# Tuning a nanobody against an Actinomadura NTF2-family protein

The target, a nuclear transport factor 2 family protein from Actinomadura: MTADNKSIVQRALAELLQTGSVDALEPLLSDDFLHHRPDSTSKTKAEWLAAVQSALTPLAGMQVEIEHLLADGDHVVMHSRRRLPDGGPETAVIDIWRIDGGLIAECWETIEPAAQAAANLTWWEPVR

The starting nanobody: EVQLVESGGGLVQAGGSLRLSCVASGITRLRGLLAWYRQPPGNERDWVATILADYTEYADSVKGRFTVSRDNAKNTLYLQMNSLEPEDTATYYCWDRNRNIWGQGTLVTVSS

In silico complex, binder last:
């Protein structure tokens, strides 16, 4: 099951990258899917798919490389590096996916832009 | 500038095997989603296989006969083609999705 769960997550990403559309992604998500951000906000399946679809235009040509892919039980952790073309911005992304019944049921996503990484090392200091 | 170069095509008898290779020019590393497509003579380019990290997927017409793989140390994408049939005759192209670039193609001809 762990290997199957990694395949489900990789398939979701591959379909999005290959097609540039959320159409192939939608059937891979459970009806009660939730997407969580570090600021304690969450999006439902419909809200998240709409956000991803809206992002596809500004993210046109985004390069994606998977650095690590790990699985334990029903959770998959994907560590990826994403970069916009032509010297554009780069970011590290950590996605934690929970699989239930062969569908993606939840995601916790952390995004750290490369341009902000050094400043983030002192996160405990007040922003001026 | 990045170029993809396919090799390994040729003439083969039905039932035979070929392995195609795709390499990137220079120091460019082939990472992310990579794919093989083929264009039969007089027809449109058809999807054959996709690889992303450990995930592979195949067109129904080649499943069980073809295997896509990647050797990161050699920076090379492969397509192992077994049990070749005349309908596999086509020019085969590799595709790097991240850069949206295609190779020049390598011709595979399968004779009965």
């Amino acid at each position: 099951m762990t290997a199957d769960n990694k395949s489900i997550v990789q398939r979701a990403l591959a379909e999005l990258l290959q097609t540039g559309s959320v159409d192939a992604l939608e059937p891979l998500l459970s009806d009660d899917f939730l997407h969580h951000r570090p600021d304690s906000t969450s999006k439902t399946k419909a809200e998240w798919l709409a956000a991803v679809q809206s992002a596809l235009t500004p993210l046109a040509g985004m390069q994606v490389e998977i650095e690590h892919l790990l699985a334990d039980g029903d959770h998959v952790v994907m560590h990826s590096r994403r970069r916009l073309p032509d010297g554009g911005p780069e970011t590290a992304v950590i996605d934690i996916w929970r699989i239930d019944g062969g569908l993606i049921a939840e995601c916790w996503e952390t995004i750290e832009p490369a341009a902000q990484a050094a400043a983030n090392l002192t996160w405990w200091e007040p922003v001026r | 500038e990045v170029q993809l170069v396919e090799s390994g095509g040729g003439l083969v008898q039905a039932g035979g095997s070929l392995r195609l290779s795709c390499v990137a020019s220079g120091i460019t590393r082939l990472r992310g989603l990579l794919a093989w497509y083929r264009q039969p003579p007089g027809n449109e380019r058809d999807w054959v296989a996709t690889i992303l990290a450990d995930y592979t997927e195949y067109a129904d017409s080649v499943k069980g006969r073809f295997t896509v793989s990647r050797d990161n140390a050699k920076n090379t994408l492969y397509l192992q083609m077994n049990s070749l049939e005349p309908e596999d005759t086509a020019t085969y192209y590799c595709w790097d999705r991240n850069r949206n670039i295609w190779g020049q193609g390598t011709l595979v001809t399968v004779s009965s």

The target site has a helical side, with hydrophobic Leu13, Ala14 and Leu17 flanked by Gln10, Arg11 and Gln18. Beside it, the loop carrying Met62 leads into a strand that presents Gln63, Val64, Ile66 and the acidic Glu65 and Glu67.

Residues are numbered sequentially along each chain, not by an antibody scheme. Each step mutates the best design so far, called the parent. All structures and outcomes here are computed predictions, untested by experiment.

## 1. Y55H and N98Q

Does the variant with Y55H and N98Q enhance binding to the target?

Prediction: No, it greatly reduces binding. In the parent, CDR2's Tyr55 lies against target Gln10, Arg11 and Ala14, with a backbone hydrogen bond to Gln10. CDR3's Asn98 rests on target Gln63 and hydrogen-bonds to the backbone of Val64. The variant has no reliable bound structure. Histidine may cover the helix poorly, or glutamine may overreach the strand, but this step cannot separate the two.

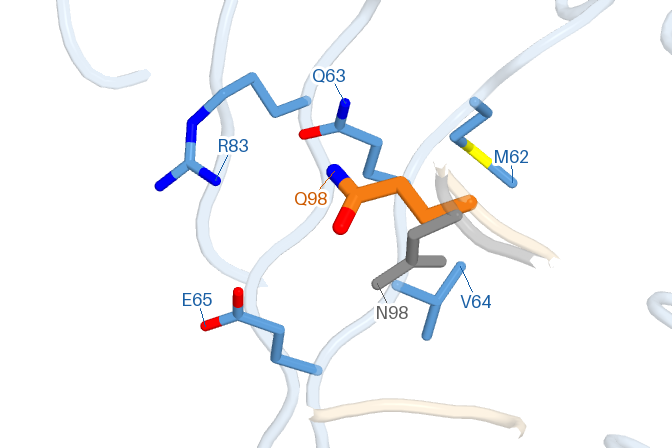
N98Q laid onto the parent's pose, with the old side chain gray, the new one orange, and target Met62, Gln63, Val64, Glu65 and Arg83 blue. Throughout, dashed lines are the polar contacts of just the one model drawn; the text follows the consensus of the predictions, so the two can differ.

## 2. L33Y

Suppose we introduce L33Y: what happens to binding?

Prediction: Binding decreases. Leu33 in CDR1 sits against target Ala14 and Leu17, and with tyrosine there the nanobody's placement becomes uncertain. A long ring with a polar tip probably suits this hydrophobic patch less well than leucine.

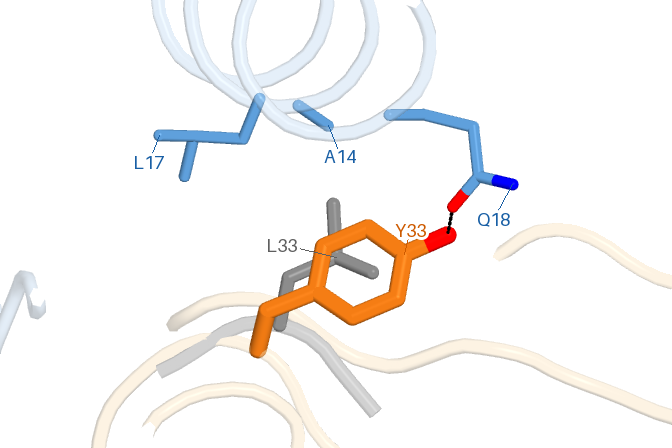
L33Y beside target Ala14, Leu17 and Gln18.

## 3. L52W

What is the expected effect of L52W on binding?

Prediction: It is expected to diminish binding sharply. Leu52 in CDR2 spans helix and strand, touching target Leu13, Ala14 and Ile66. No dependable pose emerges with tryptophan, which is likely too bulky for that space.

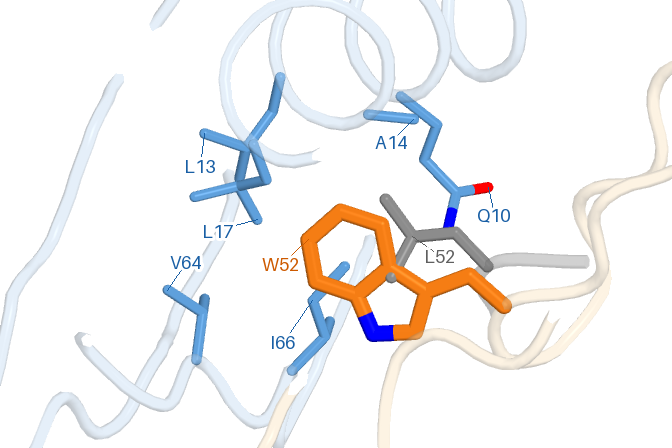
L52W among target Gln10, Leu13, Ala14, Leu17, Val64 and Ile66.

## 4. R31N

Put plainly, does R31N help or harm binding?

Prediction: Neither, really. Arg31 in CDR1 leans on target Glu65 and forms salt bridges with Glu65 and Glu67. Asparagine keeps the packing but loses the charge pairing, which suggests those bridges add little, as is common where water competes for charged groups. The parent keeps Arg31.

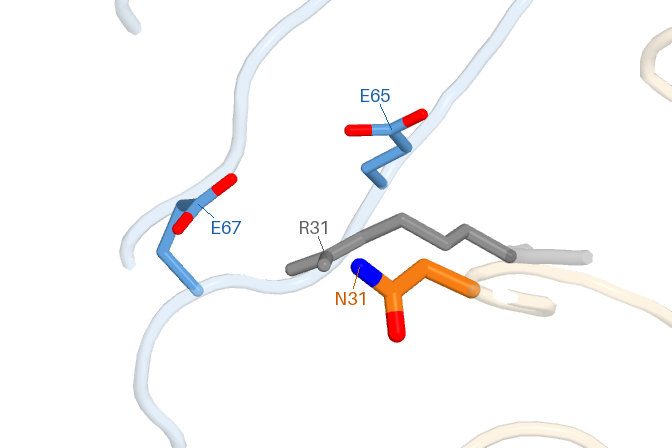
R31N near target Glu65 and Glu67.

## 5. Y55F

Which direction does binding move with Y55F?

Prediction: Nowhere; it stays about flat. The binder's Phe55 covers target Gln10, Arg11 and Ala14 as tyrosine does, although the backbone hydrogen bond to Gln10 drops out. The ring appears to matter more than that bond or the hydroxyl. The starting design remains the parent.

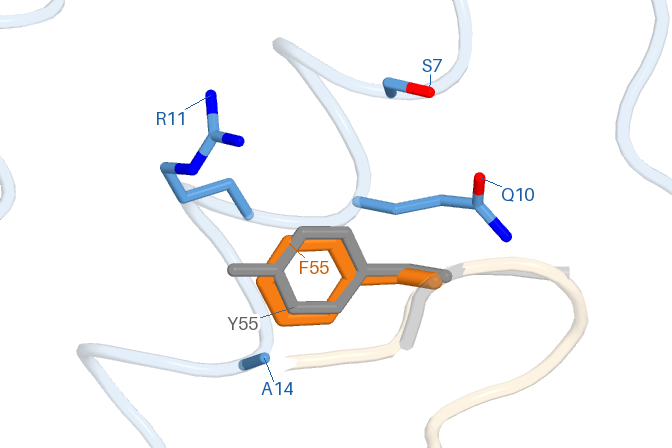
Y55F with target Ser7, Gln10, Arg11 and Ala14.

## 6. L30F and R99H

What happens to binding if we go with L30F and R99H?

Prediction: It improves. Locally, little changes: binder position 30 has no lasting target contact before or after, and position 99 only grazes target Gln63. Elsewhere in CDR1, Arg29 now packs against target Glu65 and forms salt bridges with Glu65 and Glu67, while Arg31 loses its bridge to Glu65. The gain may come from a rearranged loop, though neither mutation can be credited alone. Both are carried forward.

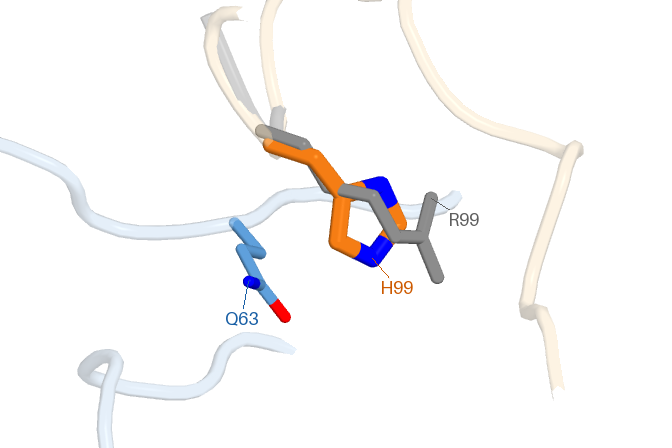
R99H beside target Gln63.

## 7. R97F

Does the R97F variant enhance binding?

Prediction: No, it reduces binding severely. Arg97 in CDR3 lies along target Leu17 and hydrogen-bonds to the backbones of Leu17 and Met62. The variant finds no convincing position on the target. Phenylalanine offers packing surface but no side-chain hydrogen-bond donor, so losing those bonds is a plausible cause.

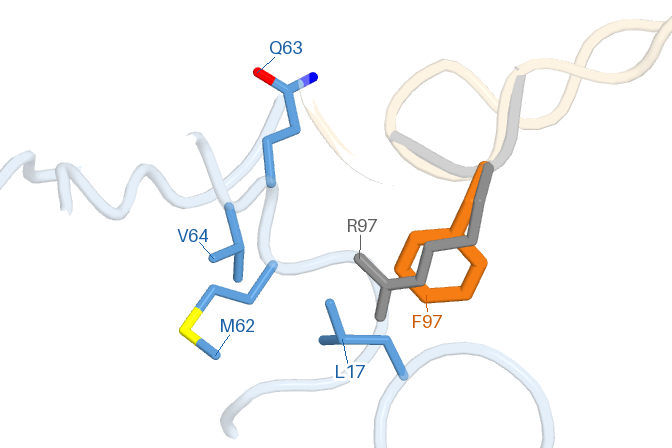
R97F laid onto the parent's pose, with target Leu17, Met62, Gln63 and Val64.

## 8. L52Y

If we introduce L52Y, what happens to binding?

Prediction: Binding decreases steeply. The fit of binder Leu52 against target Leu13, Ala14 and Ile66 gives way to an uncertain pose. Taken with the tryptophan result, this suggests that the space between helix and strand cannot take a large aromatic ring.

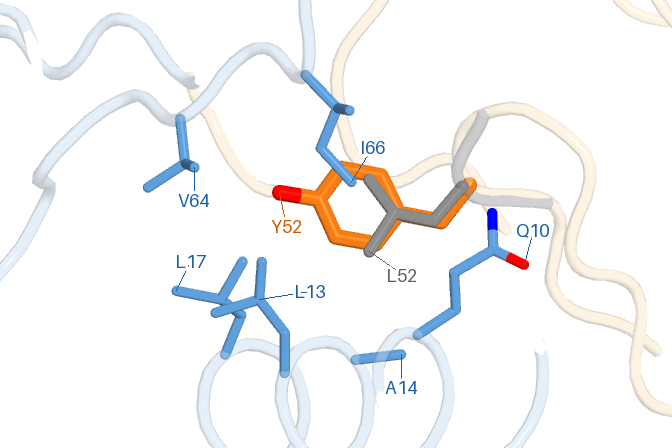
L52Y among target Gln10, Leu13, Ala14, Leu17, Val64 and Ile66.

## 9. L33I and D54S

In short, what effect is expected from L33I with D54S?

Prediction: They are expected to diminish binding greatly. In the parent, Leu33 contacts target Ala14, while Asp54 only brushes target Gln10. The variant cannot be placed reliably. Isoleucine branches closer to the backbone and may fit less well, or serine may alter the CDR2 turn; either or both could be responsible.

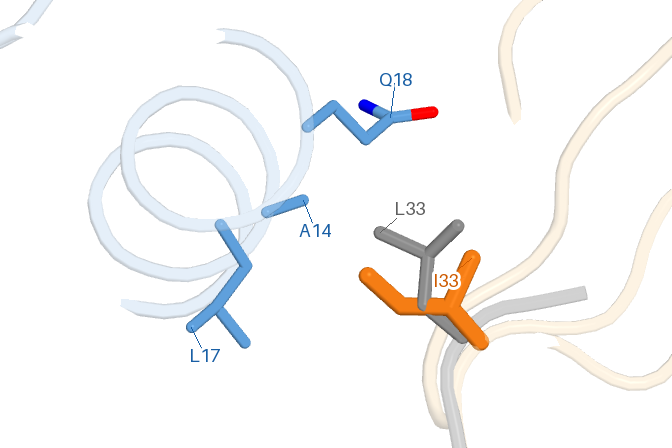
L33I beside target Ala14, Leu17 and Gln18.

## 10. E57G

Does E57G help or harm binding?

Prediction: It helps. Neither glutamate nor glycine at binder position 57 holds a steady contact with the target, but binder Leu33 gains packing against target Gln18. In the starting design Glu57 lies near target Glu15, so relief of charge repulsion is possible, although the contacts do not settle the cause. E57G joins the parent.

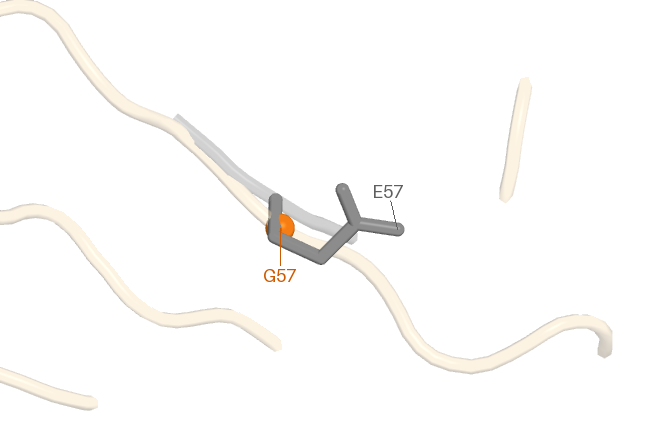
E57G, with no target residue close enough to draw.

## 11. L52Y and R97N

Which way does binding move with L52Y and R97N together?

Prediction: Far downward. In the parent, Leu52 meets target Leu13, Ala14 and Ile66, and Arg97 bonds to the target backbone at Leu17 and Met62. The variant has no trustworthy pose. Asparagine is probably too short to replace arginine, but L52Y alone is already damaging in step 8, so the share due to R97N is unknown.

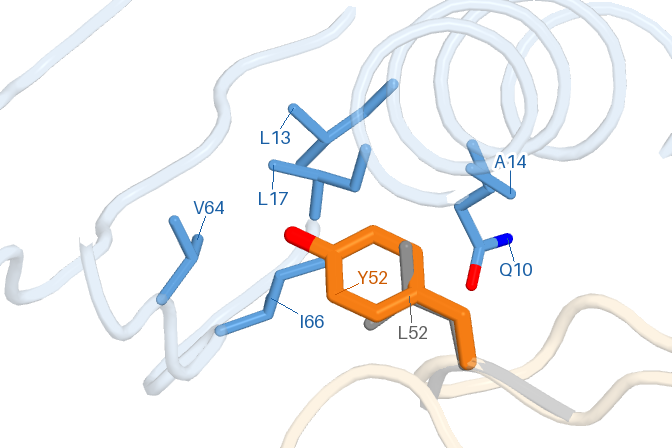
L52Y laid onto the parent's pose, with target Gln10, Leu13, Ala14, Leu17, Val64 and Ile66.

## 12. R97L

What happens to binding if we choose R97L?

Prediction: Binding gets much weaker. Leucine could in principle pack against target Leu17, but it cannot make binder Arg97's hydrogen bonds to the Leu17 and Met62 backbones, and no clear binding mode results. As with phenylalanine, hydrophobic surface alone seems insufficient.

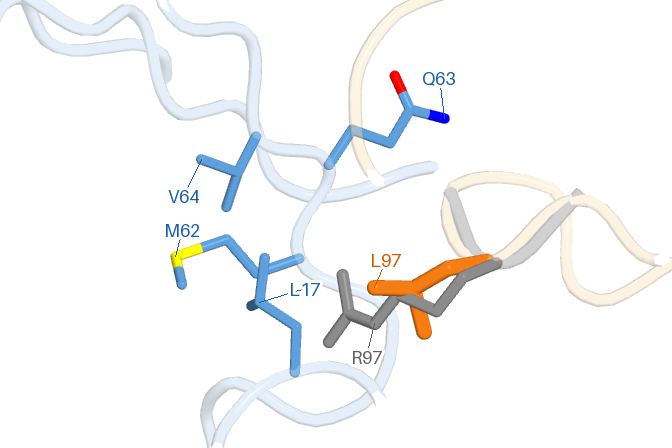
R97L laid onto the parent's pose, with target Leu17, Met62, Gln63 and Val64.

## 13. T28K

Does the T28K variant enhance binding?

Prediction: No, binding is essentially unaltered. Position 28 in CDR1 makes no persistent target contact as threonine or lysine, so the added charge presumably finds no partner. The parent keeps Thr28.

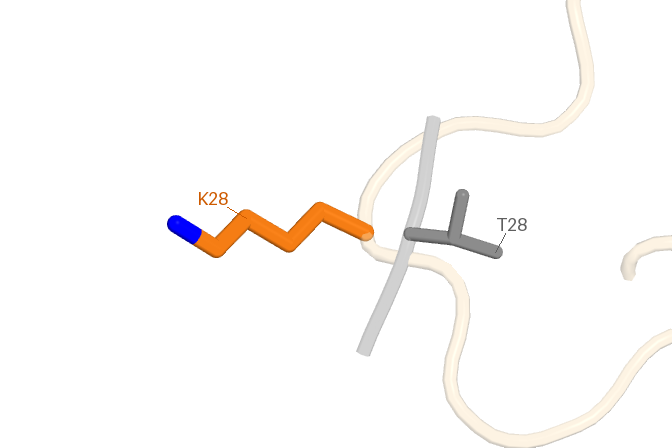
T28K, with no target residue near enough to show.

## 14. R31S and G32R

Suppose we introduce R31S and G32R: how does binding respond?

Prediction: Binding decreases sharply. In the parent, Arg31 rests against target Glu65 and Gly32 lightly touches target Val64. The variant's pose is unresolved. Since position 31 tolerates asparagine in step 4, crowding of the strand by Arg32 is a reasonable suspicion, but neither mutation is tested alone.

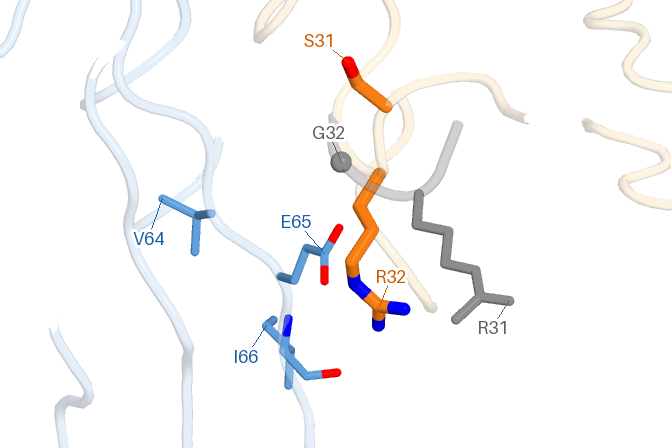
G32R and R31S beside target Val64, Glu65 and Ile66.

## 15. R29W

What is the expected effect of R29W?

Prediction: It is expected to enhance binding. Binder Arg29 packs against target Glu65 and pairs with the charges of Glu65 and Glu67, whereas Trp29 has no stable target contact. Binder Arg31 and Gly32, however, gain backbone hydrogen bonds to Glu65, and Arg31 also bonds to the backbone of target Ile66. Some packing is lost: binder Arg31 against Glu65, and binder Leu33 and Thr50 against target Gln18. Tryptophan may act indirectly, letting CDR1 settle along the strand. R29W is carried forward.

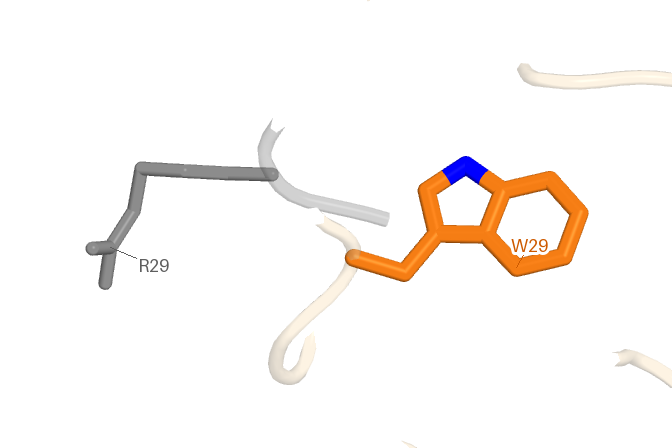
R29W, with the old binder laid onto the new pose and no target residue close enough to draw.

## 16. Y55Q

Does Y55Q help binding or harm it?

Prediction: It harms binding badly. Binder Tyr55 covers target Gln10, Arg11 and Ala14 and makes a backbone hydrogen bond to Gln10; with glutamine, no reliable complex emerges. Because phenylalanine is tolerated, the likely loss is a broad, flat ring against the helix. Tyr55 stays.

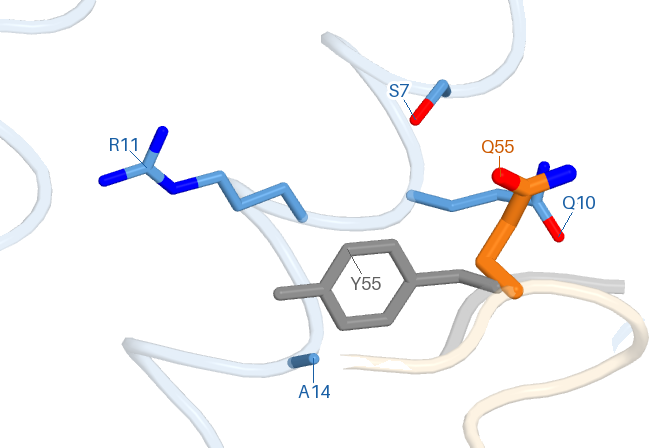
Y55Q laid onto the parent's pose, with target Ser7, Gln10, Arg11 and Ala14.

## The resulting design

The best design comes from step 15. It carries R29W, L30F, E57G and R99H, has a confidently modelled interface, and is predicted to bind far better than the start.

Its sequence: EVQLVESGGGLVQAGGSLRLSCVASGITWFRGLLAWYRQPPGNERDWVATILADYTGYADSVKGRFTVSRDNAKNTLYLQMNSLEPEDTATYYCWDRNHNIWGQGTLVTVSS

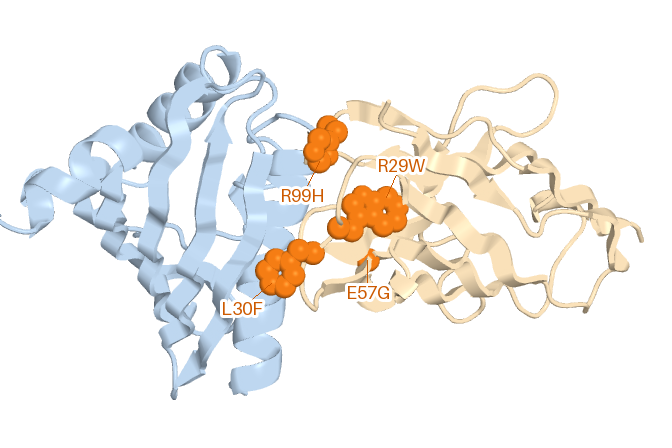
The final complex, with the target pale blue, the binder pale orange, and side chains that differ from the start as orange spheres.

## What this target wants

On the hydrophobic patch, the predictions favor leucine at binder position 52, against target Leu13, Ala14 and Ile66, and at position 33, against Ala14 and Leu17. They favor tyrosine or phenylalanine at 55 to cover the helix, and arginine at 97 to reach the target backbone at Leu17 and Met62.

Along the strand, the best model has binder Arg31 and Gly32 making backbone hydrogen bonds to target Glu65, binder Asn98 bonding to target Val64 and Glu65, and binder Phe30 resting on target Glu67. Salt bridges to these glutamates appear dispensable. On the helix, binder Trp47 and Thr50 engage target Gln18.

The predictions disfavor large aromatics at binder positions 33 and 52, glutamine at 55, and hydrophobic replacements at 97. Keeping Gly32 and Asn98 looks prudent, though that evidence comes only from paired mutations. Every predicted gain comes from mutations at the edge of the interface or outside it, with the central side chains left intact.